Researcher: The target is chorismate mutase from Fusobacterium sp.: MKEELNLEEIRKDIDRIDREMAKLFEERMNVIMKVAEYKKINNMPVKDRAREERVLEKANHIIENKKYVSGFQKILRDIMDFSCELQDEELKK

The starting antibody Fv, with its heavy chain (HC) and light chain (LC) each numbered sequentially: VH: EVQLVESGGGLIQPGGSLRLSCVVSGFTISTYSMSWIRQAPGKGLEWVSVIDLSGSGYYADSVKGRFTISRDSSQNTLYLQMNSLRAEDTAVYYCARLAPEESAWGQGTLVTVSS VL: DIQMTQSPSPLSASVGDRVTITCQASQDIDDDLNWYQQKPGKAPKLLIHDASTLQAGVPSRFSGSGSGTDFTFTISSLQPEDIATYYCQQDVSFPLTFGGGTKVEIK

Predicted complex (target, then binder):
């Protein structure tokens, strides 16, 4: 079994992953802008606190390594909070 | 296997205080929102409170300002501090994880508020 | 707050009957509606989440439908063990709210 570590290869992996995360973040925000338009037309609230908690709780099934679950939940909460800010700004227009 | 065990119920006079505990096993309490639900004798279910993943508490209007939800992640325990108790607070109090597909309830603990 | 109106309030039926319980939300909750069963002296048990999705191990005679504000819970053929009180519950915003309950009794 190989146990060789190569920092350059590891950094390349991290860079690739960071680019994918950035692409997914942008895609998510573009979808949120569509959700904001839908909510405006249908006079729906921007923030559904119980629904948001259910989204975060799904991390318990998505993340296999349990020590990463709470960290992912913190990050996703921040993403959802930013999403609500964008939606609030859109609804004011 | 998931278990939720409530304790701390009992008979108390109006204006008194009680603290309910819910010891949880089979999952990590801090990665789920956790709720208290109560049921007065012969009545329906009433959601009382939730502690969300960030540790923020939310409350039904009927208990706001009198009850405080909290948790101790190191003991995997949920709490409900109940102050200024009233007769209408008499109920069985359930500890629950309400996440869909992962719903789990304790057996309940009886709180009786009577002179 | 989202009010949940449940009907009928009590219900008597015979074994084998089709039982229908309705639940109306005071505002659009999409499909974020749960159905609970509570047998006497027991904690509630979740049967259906997201209006129509059965929990694992729940018999297929139970079903749910609806979205928006109007929801239906059905027992296709009532069994003696289905004697219970059934509650709908919205899961979209705090405070979470339950319907008033429907007690199902066998004639």
């Amino acid at each position: 079994m190989k146990e060789e570590l190569n920092l350059e290869e590891i950094r390349k992996d991290i860079d690739r992953i960071d680019r994918e995360m950035a692409k997914l973040f942008e895609e998510r925000m573009n979808v949120i802008m569509k959700v904001a338009e839908y909510k405006k037309i249908n006079n729906m609230p921007v923030k559904d606190r119980a629904r948001e908690e259910r989204v975060l709780e799904k991390a318990n099934h998505i993340i296999e390594n349990k020590k990463y679950v709470s960290g992912f939940q913190k990050i996703l909460r921040d993403i959802m909070d930013f999403s609500c800010e964008l939606q609030d700004e859109e609804l004011k227009k | 296997e998931v278990q939720l065990v409530e304790s701390g119920g009992g008979l108390i006079q109006p204006g008194g205080s009680l603290r309910l505990s819910c010891v949880v096993s089979g999952f990590t309490i801090s990665t789920y929102s956790m709720s208290w639900i109560r049921q007065a004798p012969g009545k329906g279910l009433e959601w009382v409170s939730v502690i969300d993943l960030s540790g923020s508490g939310y409350y039904a209007d009927s208990v706001k300002g009198r009850f405080t939800i909290s948790r101790d992640s190191s003991q995997n325990t949920l709490y409900l501090q109940m102050n200024s108790l009233r007769a209408e607070d008499t109920a069985v109090y359930y500890c629950a994880r309400l996440a869909p597909e992962e719903s789990a309830w304790g057996q309940g603990t009886l709180v009786t508020v009577s002179s | 707050d989202i009010q949940m109106t449940q009907s009928p309030s009590p219900l008597s039926a015979s074994v084998g009957d089709r039982v229908t319980i309705t639940c109306q939300a005071s505002q659009d909750i999409d499909d974020d509606l749960n159905w609970y069963q509570q047998k006497p002296g027991k904690a509630p048990k979740l049967l259906i989440h997201d209006a129509s999705t059965l929990q694992a191990g729940v018999p297929s005679r139970f079903s749910g439908s609806g979205s928006g504000t109007d929801f239906t819970f059905t027992i296709s053929s009532l069994q003696p063990e289905d004697i219970a009180t059934y509650y709908c519950q919205q899961d979209v915003s705090f405070p979470l709210t339950f319907g008033g309950g429907t007690k199902v009794e066998i004639k």

Modeller: Every structure here, and every judgment of whether binding rises, falls or holds steady, is computed rather than measured.

Researcher: The first trial is HC D52N, in CDR-H2. HC D52 forms a salt bridge with the target's R49 and rests against its like-charged E53. Is the replacement a predicted upgrade over the starting design, our reference?

Modeller: No, it's a predicted downgrade, and the reference stays. The variant can't be placed on the target with confidence, so its contacts are unknown. Asparagine keeps the size but drops the charge, which suggests that attraction to R49 matters more than relief from repulsion by E53.

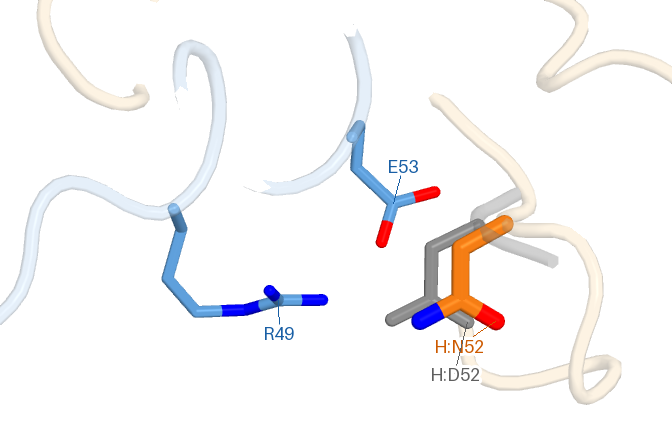
HC D52N laid onto the reference pose near target R49 and E53, with the old side chain gray, the new one orange and target residues blue. Dashes in these pictures mark polar contacts in a single prediction; the text follows the consensus of the predictions, so the two can differ.

Researcher: HC E102, in CDR-H3, lies against the target's H61 and hydrogen-bonds to it. Is the HC E102D variant expected to be a stronger binder?

Modeller: Yes, it's predicted to be stronger, and it becomes the reference. Aspartate keeps both interactions with H61. Elsewhere, HC A99 now meets target E57, and LC V92 meets target R51. The shorter acid may let the antibody settle closer while preserving the hydrogen bond.

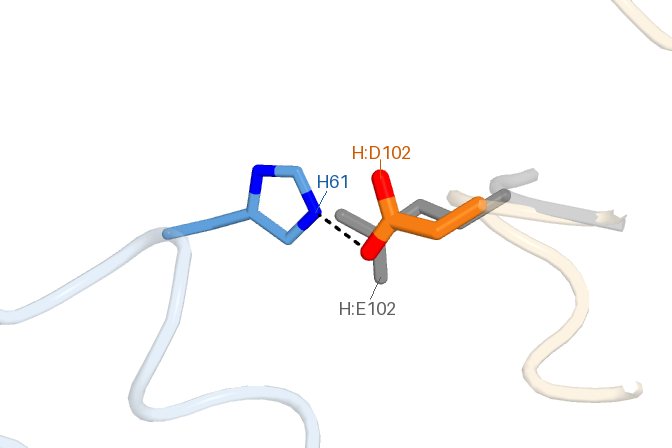
HC E102D beside target H61.

Researcher: HC A99, in the same loop, now touches the target's E57. What's the computed verdict on HC A99D?

Modeller: Detrimental, so alanine stays. No reliable pose emerges. My inference is that this spot has little room for more than a methyl group, and putting an acid beside E57 could add repulsion to the crowding.

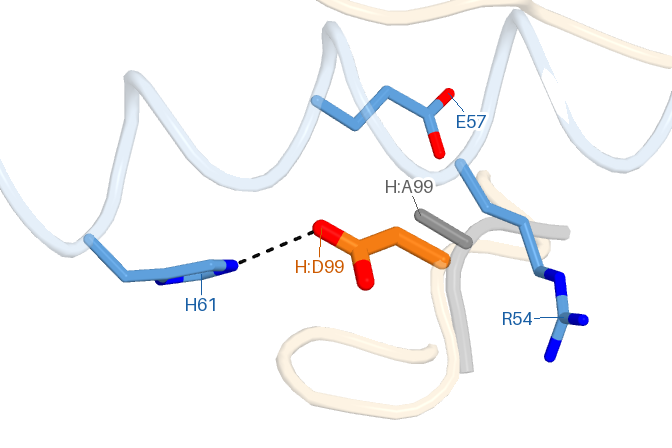
HC A99D with target R54, E57 and H61.

Researcher: LC D32, in CDR-L1, makes a salt bridge with the target's R51. After LC D32Q, is the antibody predicted to bind worse than the reference?

Modeller: No, it's predicted to bind about the same, and the reference is unchanged. Glutamine only grazes R51, and LC V92 loses its contact with that arginine too. The salt bridge seems dispensable, perhaps because water competes for both charges and leaves little net benefit.

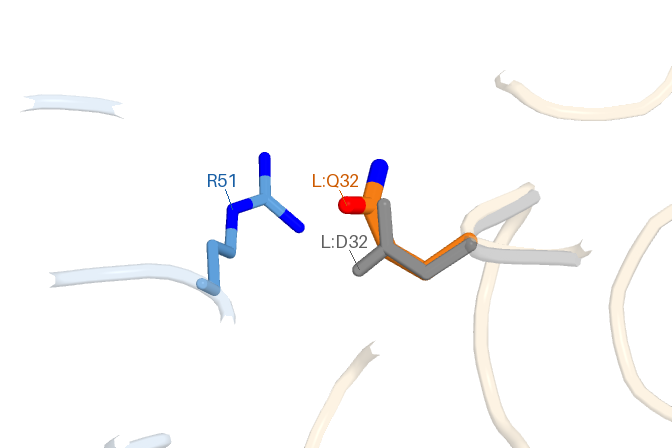
LC D32Q near target R51.

Researcher: HC T31, in CDR-H1, hydrogen-bonds through its backbone to target N60 and Q73, bonds to N60 through its side chain, and touches V69, S70 and Q73. LC D91, in CDR-L3, lies against target R54 in a salt bridge. Does HC T31H/LC D91W reduce the modelled hold on the target?

Modeller: Yes, the modelled hold is greatly reduced, and neither replacement is kept. The binding arrangement becomes too uncertain to describe. Histidine may be too bulky for the threonine's niche, while tryptophan removes a charge partner for R54 and adds a large ring. Either or both could be responsible.

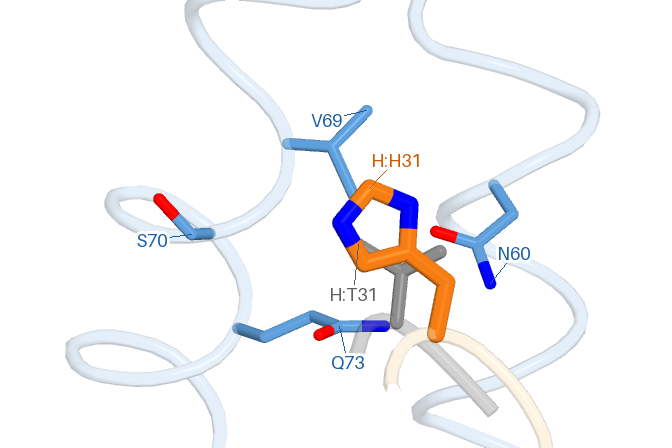
HC T31H with target N60, V69, S70 and Q73.

Researcher: HC L53, in CDR-H2, touches the target's L56 and Q73, and its backbone hydrogen-bonds to target E53. Is HC L53I an upgrade in predicted binding?

Modeller: Yes, it's a predicted upgrade and the new reference. Isoleucine makes the same contacts, while neighboring HC S54 loses touch with target R77, so the contacts don't explain the gain. Branching nearer the backbone might steady the loop or fit the hydrophobic L56 better.

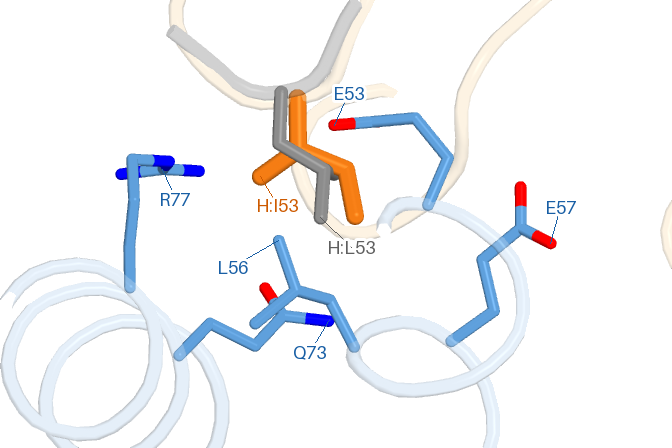
HC L53I among target E53, L56, E57, Q73 and R77.

Researcher: LC F94, in CDR-L3, sits against the target's R49 and A50. Does LC F94W make a stronger binder in the predictions?

Modeller: No, it's expected to bind about as well, so the reference keeps phenylalanine. The larger ring retains both contacts and reaches target E53. However, HC S33 loses its hydrogen bond to target R54, LC D91 fits less closely against R54, and LC V92 loses its backbone hydrogen bond with A50. These losses plausibly cancel the extra surface covered.

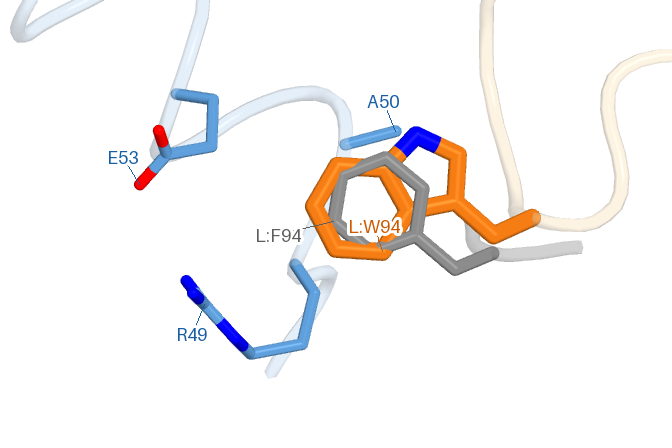
LC F94W with target R49, A50 and E53.

Researcher: Next is HC D52E/LC F94W. The aspartate pairs with target R49 and touches E53, while the phenylalanine contacts R49 and A50. What's the predicted verdict?

Modeller: Beneficial, and both replacements enter the reference. Glutamate keeps the R49 salt bridge and remains against E53. Tryptophan again reaches E53, this time without the losses around R54 and A50, and HC Y58 gains close contact with R49. Since LC F94W alone was neutral, the longer acid appears to matter, perhaps by reaching R49 from a position that accommodates the ring. HC D52E isn't tested alone, so the gain may need both.

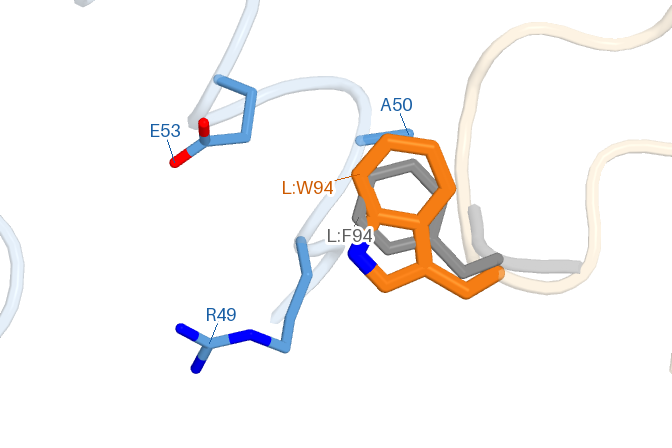
LC F94W, from the paired replacement, beside target R49, A50 and E53.

Researcher: HC L98, in CDR-H3, only brushes the target's R54, and LC W94 now covers R49, A50 and E53. Is predicted binding worse after HC L98W/LC W94Q?

Modeller: Yes, it's predicted to be far worse, and both are discarded. There's no trustworthy pose to inspect. Glutamine gives up the aromatic face against R49 and A50, and tryptophan at HC 98 could crowd R54 or the antibody's own loops. This trial can't separate those effects.

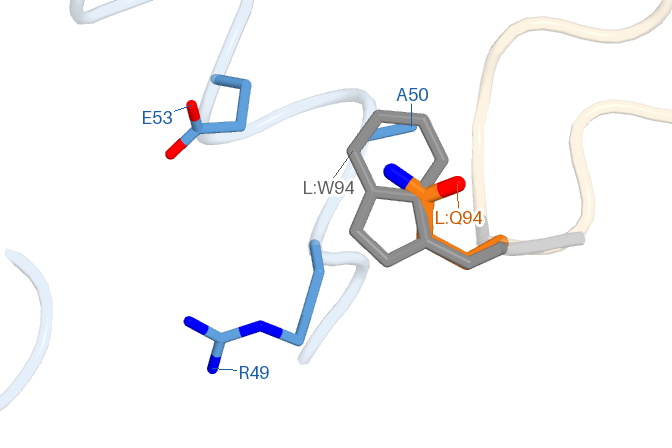
LC W94Q laid onto the reference pose, with target R49, A50 and E53.

Researcher: LC S93, in CDR-L3, makes only slight contact with the target's A50. Does LC S93D loosen the predicted hold?

Modeller: No, the predicted hold is essentially unaffected, and serine stays. Aspartate does form a salt bridge with target K47, touch K47 and D48, and hydrogen-bond to the backbone of R49. The cost of stripping water from an acid, and of placing it near D48, may offset all that.

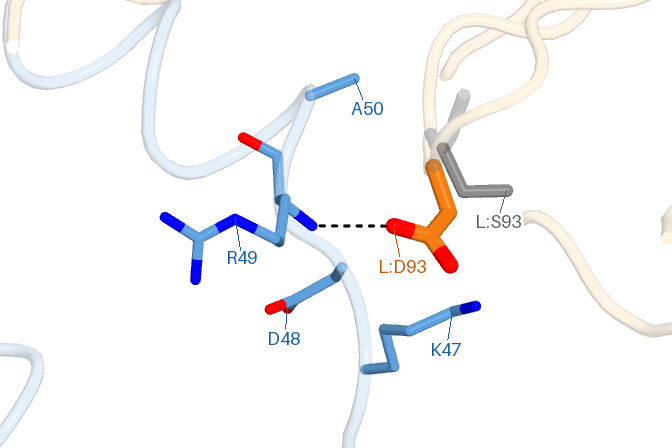
LC S93D with target K47, D48, R49 and A50.

Researcher: Back at HC A99, which touches the target's E57, is HC A99I a computed upgrade over the reference?

Modeller: No, it's a large predicted downgrade, and alanine is retained. Again the complex has no dependable pose. An acidic and a hydrophobic replacement have now both fared badly here, and both are larger than alanine, so lack of space is the simplest shared explanation.

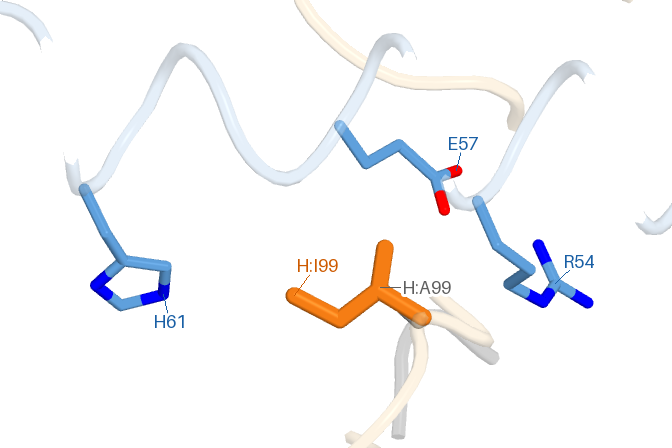
HC A99I laid onto the reference pose near target R54, E57 and H61.

Researcher: HC Y58, in CDR-H2, hydrogen-bonds to the target's R49 and lies against it. Is the HC Y58W variant modelled as a stronger binder?

Modeller: No, it's modelled as binding about as well, so tyrosine remains. Tryptophan stays against R49 but loses the hydrogen bond. Aromatic faces suit arginine's flat, charged end, and the broader ring may make up for the missing hydroxyl.

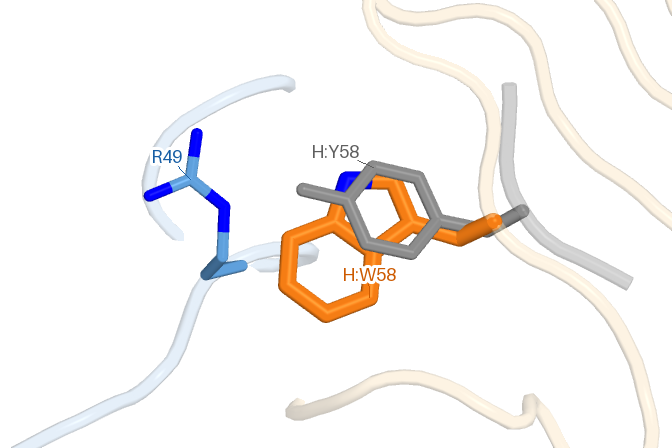
HC Y58W beside target R49.

Researcher: HC E101, in CDR-H3, lightly touches the target's K58 and H61. What verdict do the predictions give on HC E101H?

Modeller: Detrimental, and the reference keeps glutamate. Histidine just skims H61 and no longer reaches K58, although LC D32 gains closer contact with target R51. Such faint contacts explain little. The acid may be attracted to K58 without a formal salt bridge, or may help shape the loop.

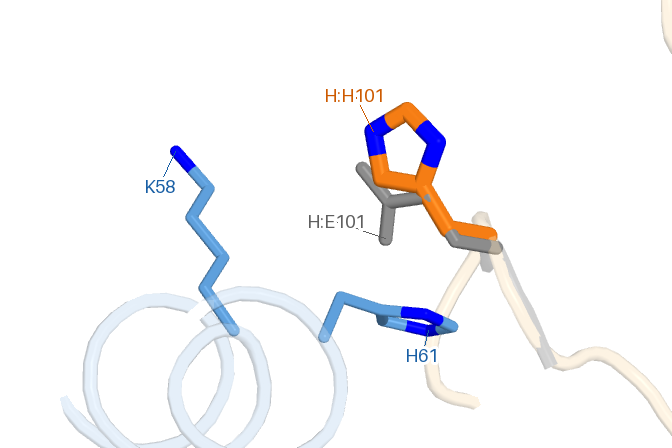
HC E101H near target K58 and H61.

Researcher: HC I53 contacts target L56 and Q73 and makes a backbone hydrogen bond to target E53. LC L96, in CDR-L3, is at the fringe of target A50 and R54. Is the antibody expected to bind worse after HC I53L/LC L96V?

Modeller: Yes, it's expected to bind much worse, and neither is carried forward. Leucine at HC 53 keeps the same contacts, while valine grazes A50 and no longer reaches R54. The first replacement undoes an earlier gain, so it probably contributes. The smaller valine may also leave a gap where the antibody's chains meet, but its share isn't isolated.

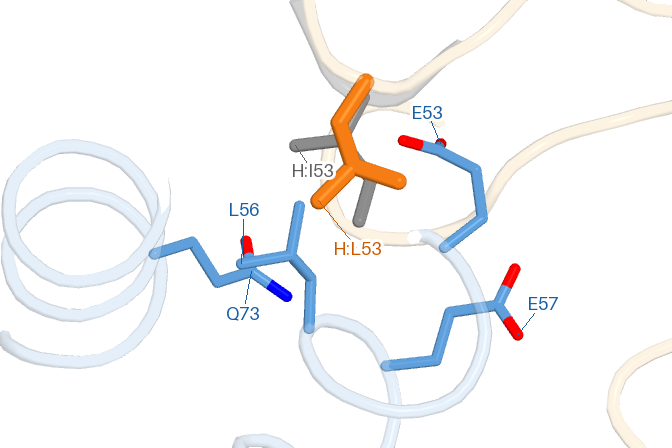
HC I53L with target E53, L56, E57 and Q73.

Researcher: HC S33, in CDR-H1, touches target E53 and hydrogen-bonds to R54 and E57, with a backbone bond to E57 as well. Does HC S33N weaken the computed hold?

Modeller: Yes, the computed hold drops sharply, so serine stays. Asparagine keeps the E57 hydrogen bonds, presses against E53 and E57, and adds a bond to the E53 backbone, but loses the one to R54. Target R49 also trades close contact with HC Y58 for contact with HC E52. A small hydroxyl seems to link R54 and E57 in a way the bulkier amide cannot.

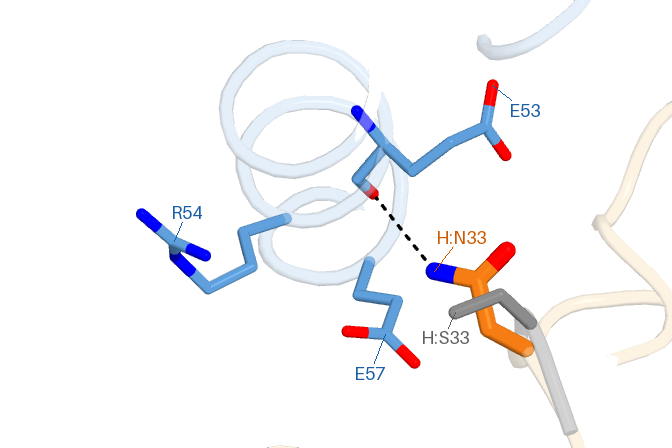
HC S33N among target E53, R54 and E57.

Researcher: Which design comes out best overall?

Modeller: The one carrying HC D52E/L53I/E102D and LC F94W. It's predicted to bind far better than the start, with moderate confidence in the modelled interface.

Its sequence: VH: EVQLVESGGGLIQPGGSLRLSCVVSGFTISTYSMSWIRQAPGKGLEWVSVIEISGSGYYADSVKGRFTISRDSSQNTLYLQMNSLRAEDTAVYYCARLAPEDSAWGQGTLVTVSS VL: DIQMTQSPSPLSASVGDRVTITCQASQDIDDDLNWYQQKPGKAPKLLIHDASTLQAGVPSRFSGSGSGTDFTFTISSLQPEDIATYYCQQDVSWPLTFGGGTKVEIK

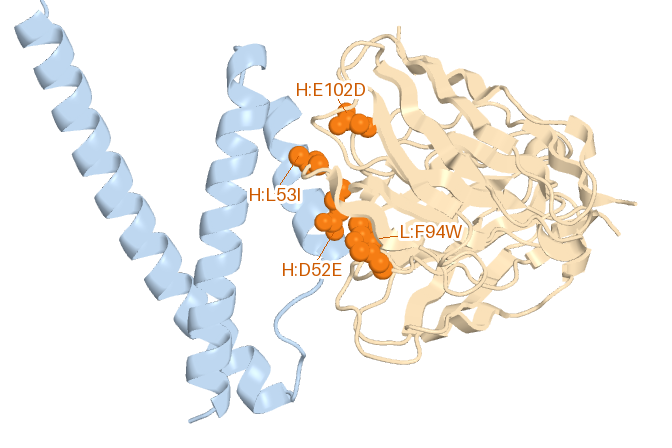
The final complex, with the target pale blue, the antibody pale orange and side chains that differ from the start shown as orange spheres.

Researcher: What does this target want from a binder?

Modeller: The predictions favor a close fit along the largely helical stretch from target R49 to H61. Around R49, they favor an acid at HC 52 and aromatics at HC 58 and LC 94, with glutamate at HC 52 and tryptophan at LC 94 doing best as a pair. Near R54 and E57, they favor small side chains, serine at HC 33 and alanine at HC 99. Isoleucine at HC 53 suits target L56 and Q73, aspartate at HC 102 suits H61, and glutamate is preferred to histidine at HC 101, near K58.

HC T31, bonded to target N60 and Q73, and LC D91, paired with R54, look worth keeping, as do HC L98 and LC L96, though each was changed only alongside another residue. Salt bridges to target K47 and R51 make little predicted difference. Above all, the predictions argue against enlarging HC 33 or HC 99 and against removing the negative charge at HC 52 or HC 101.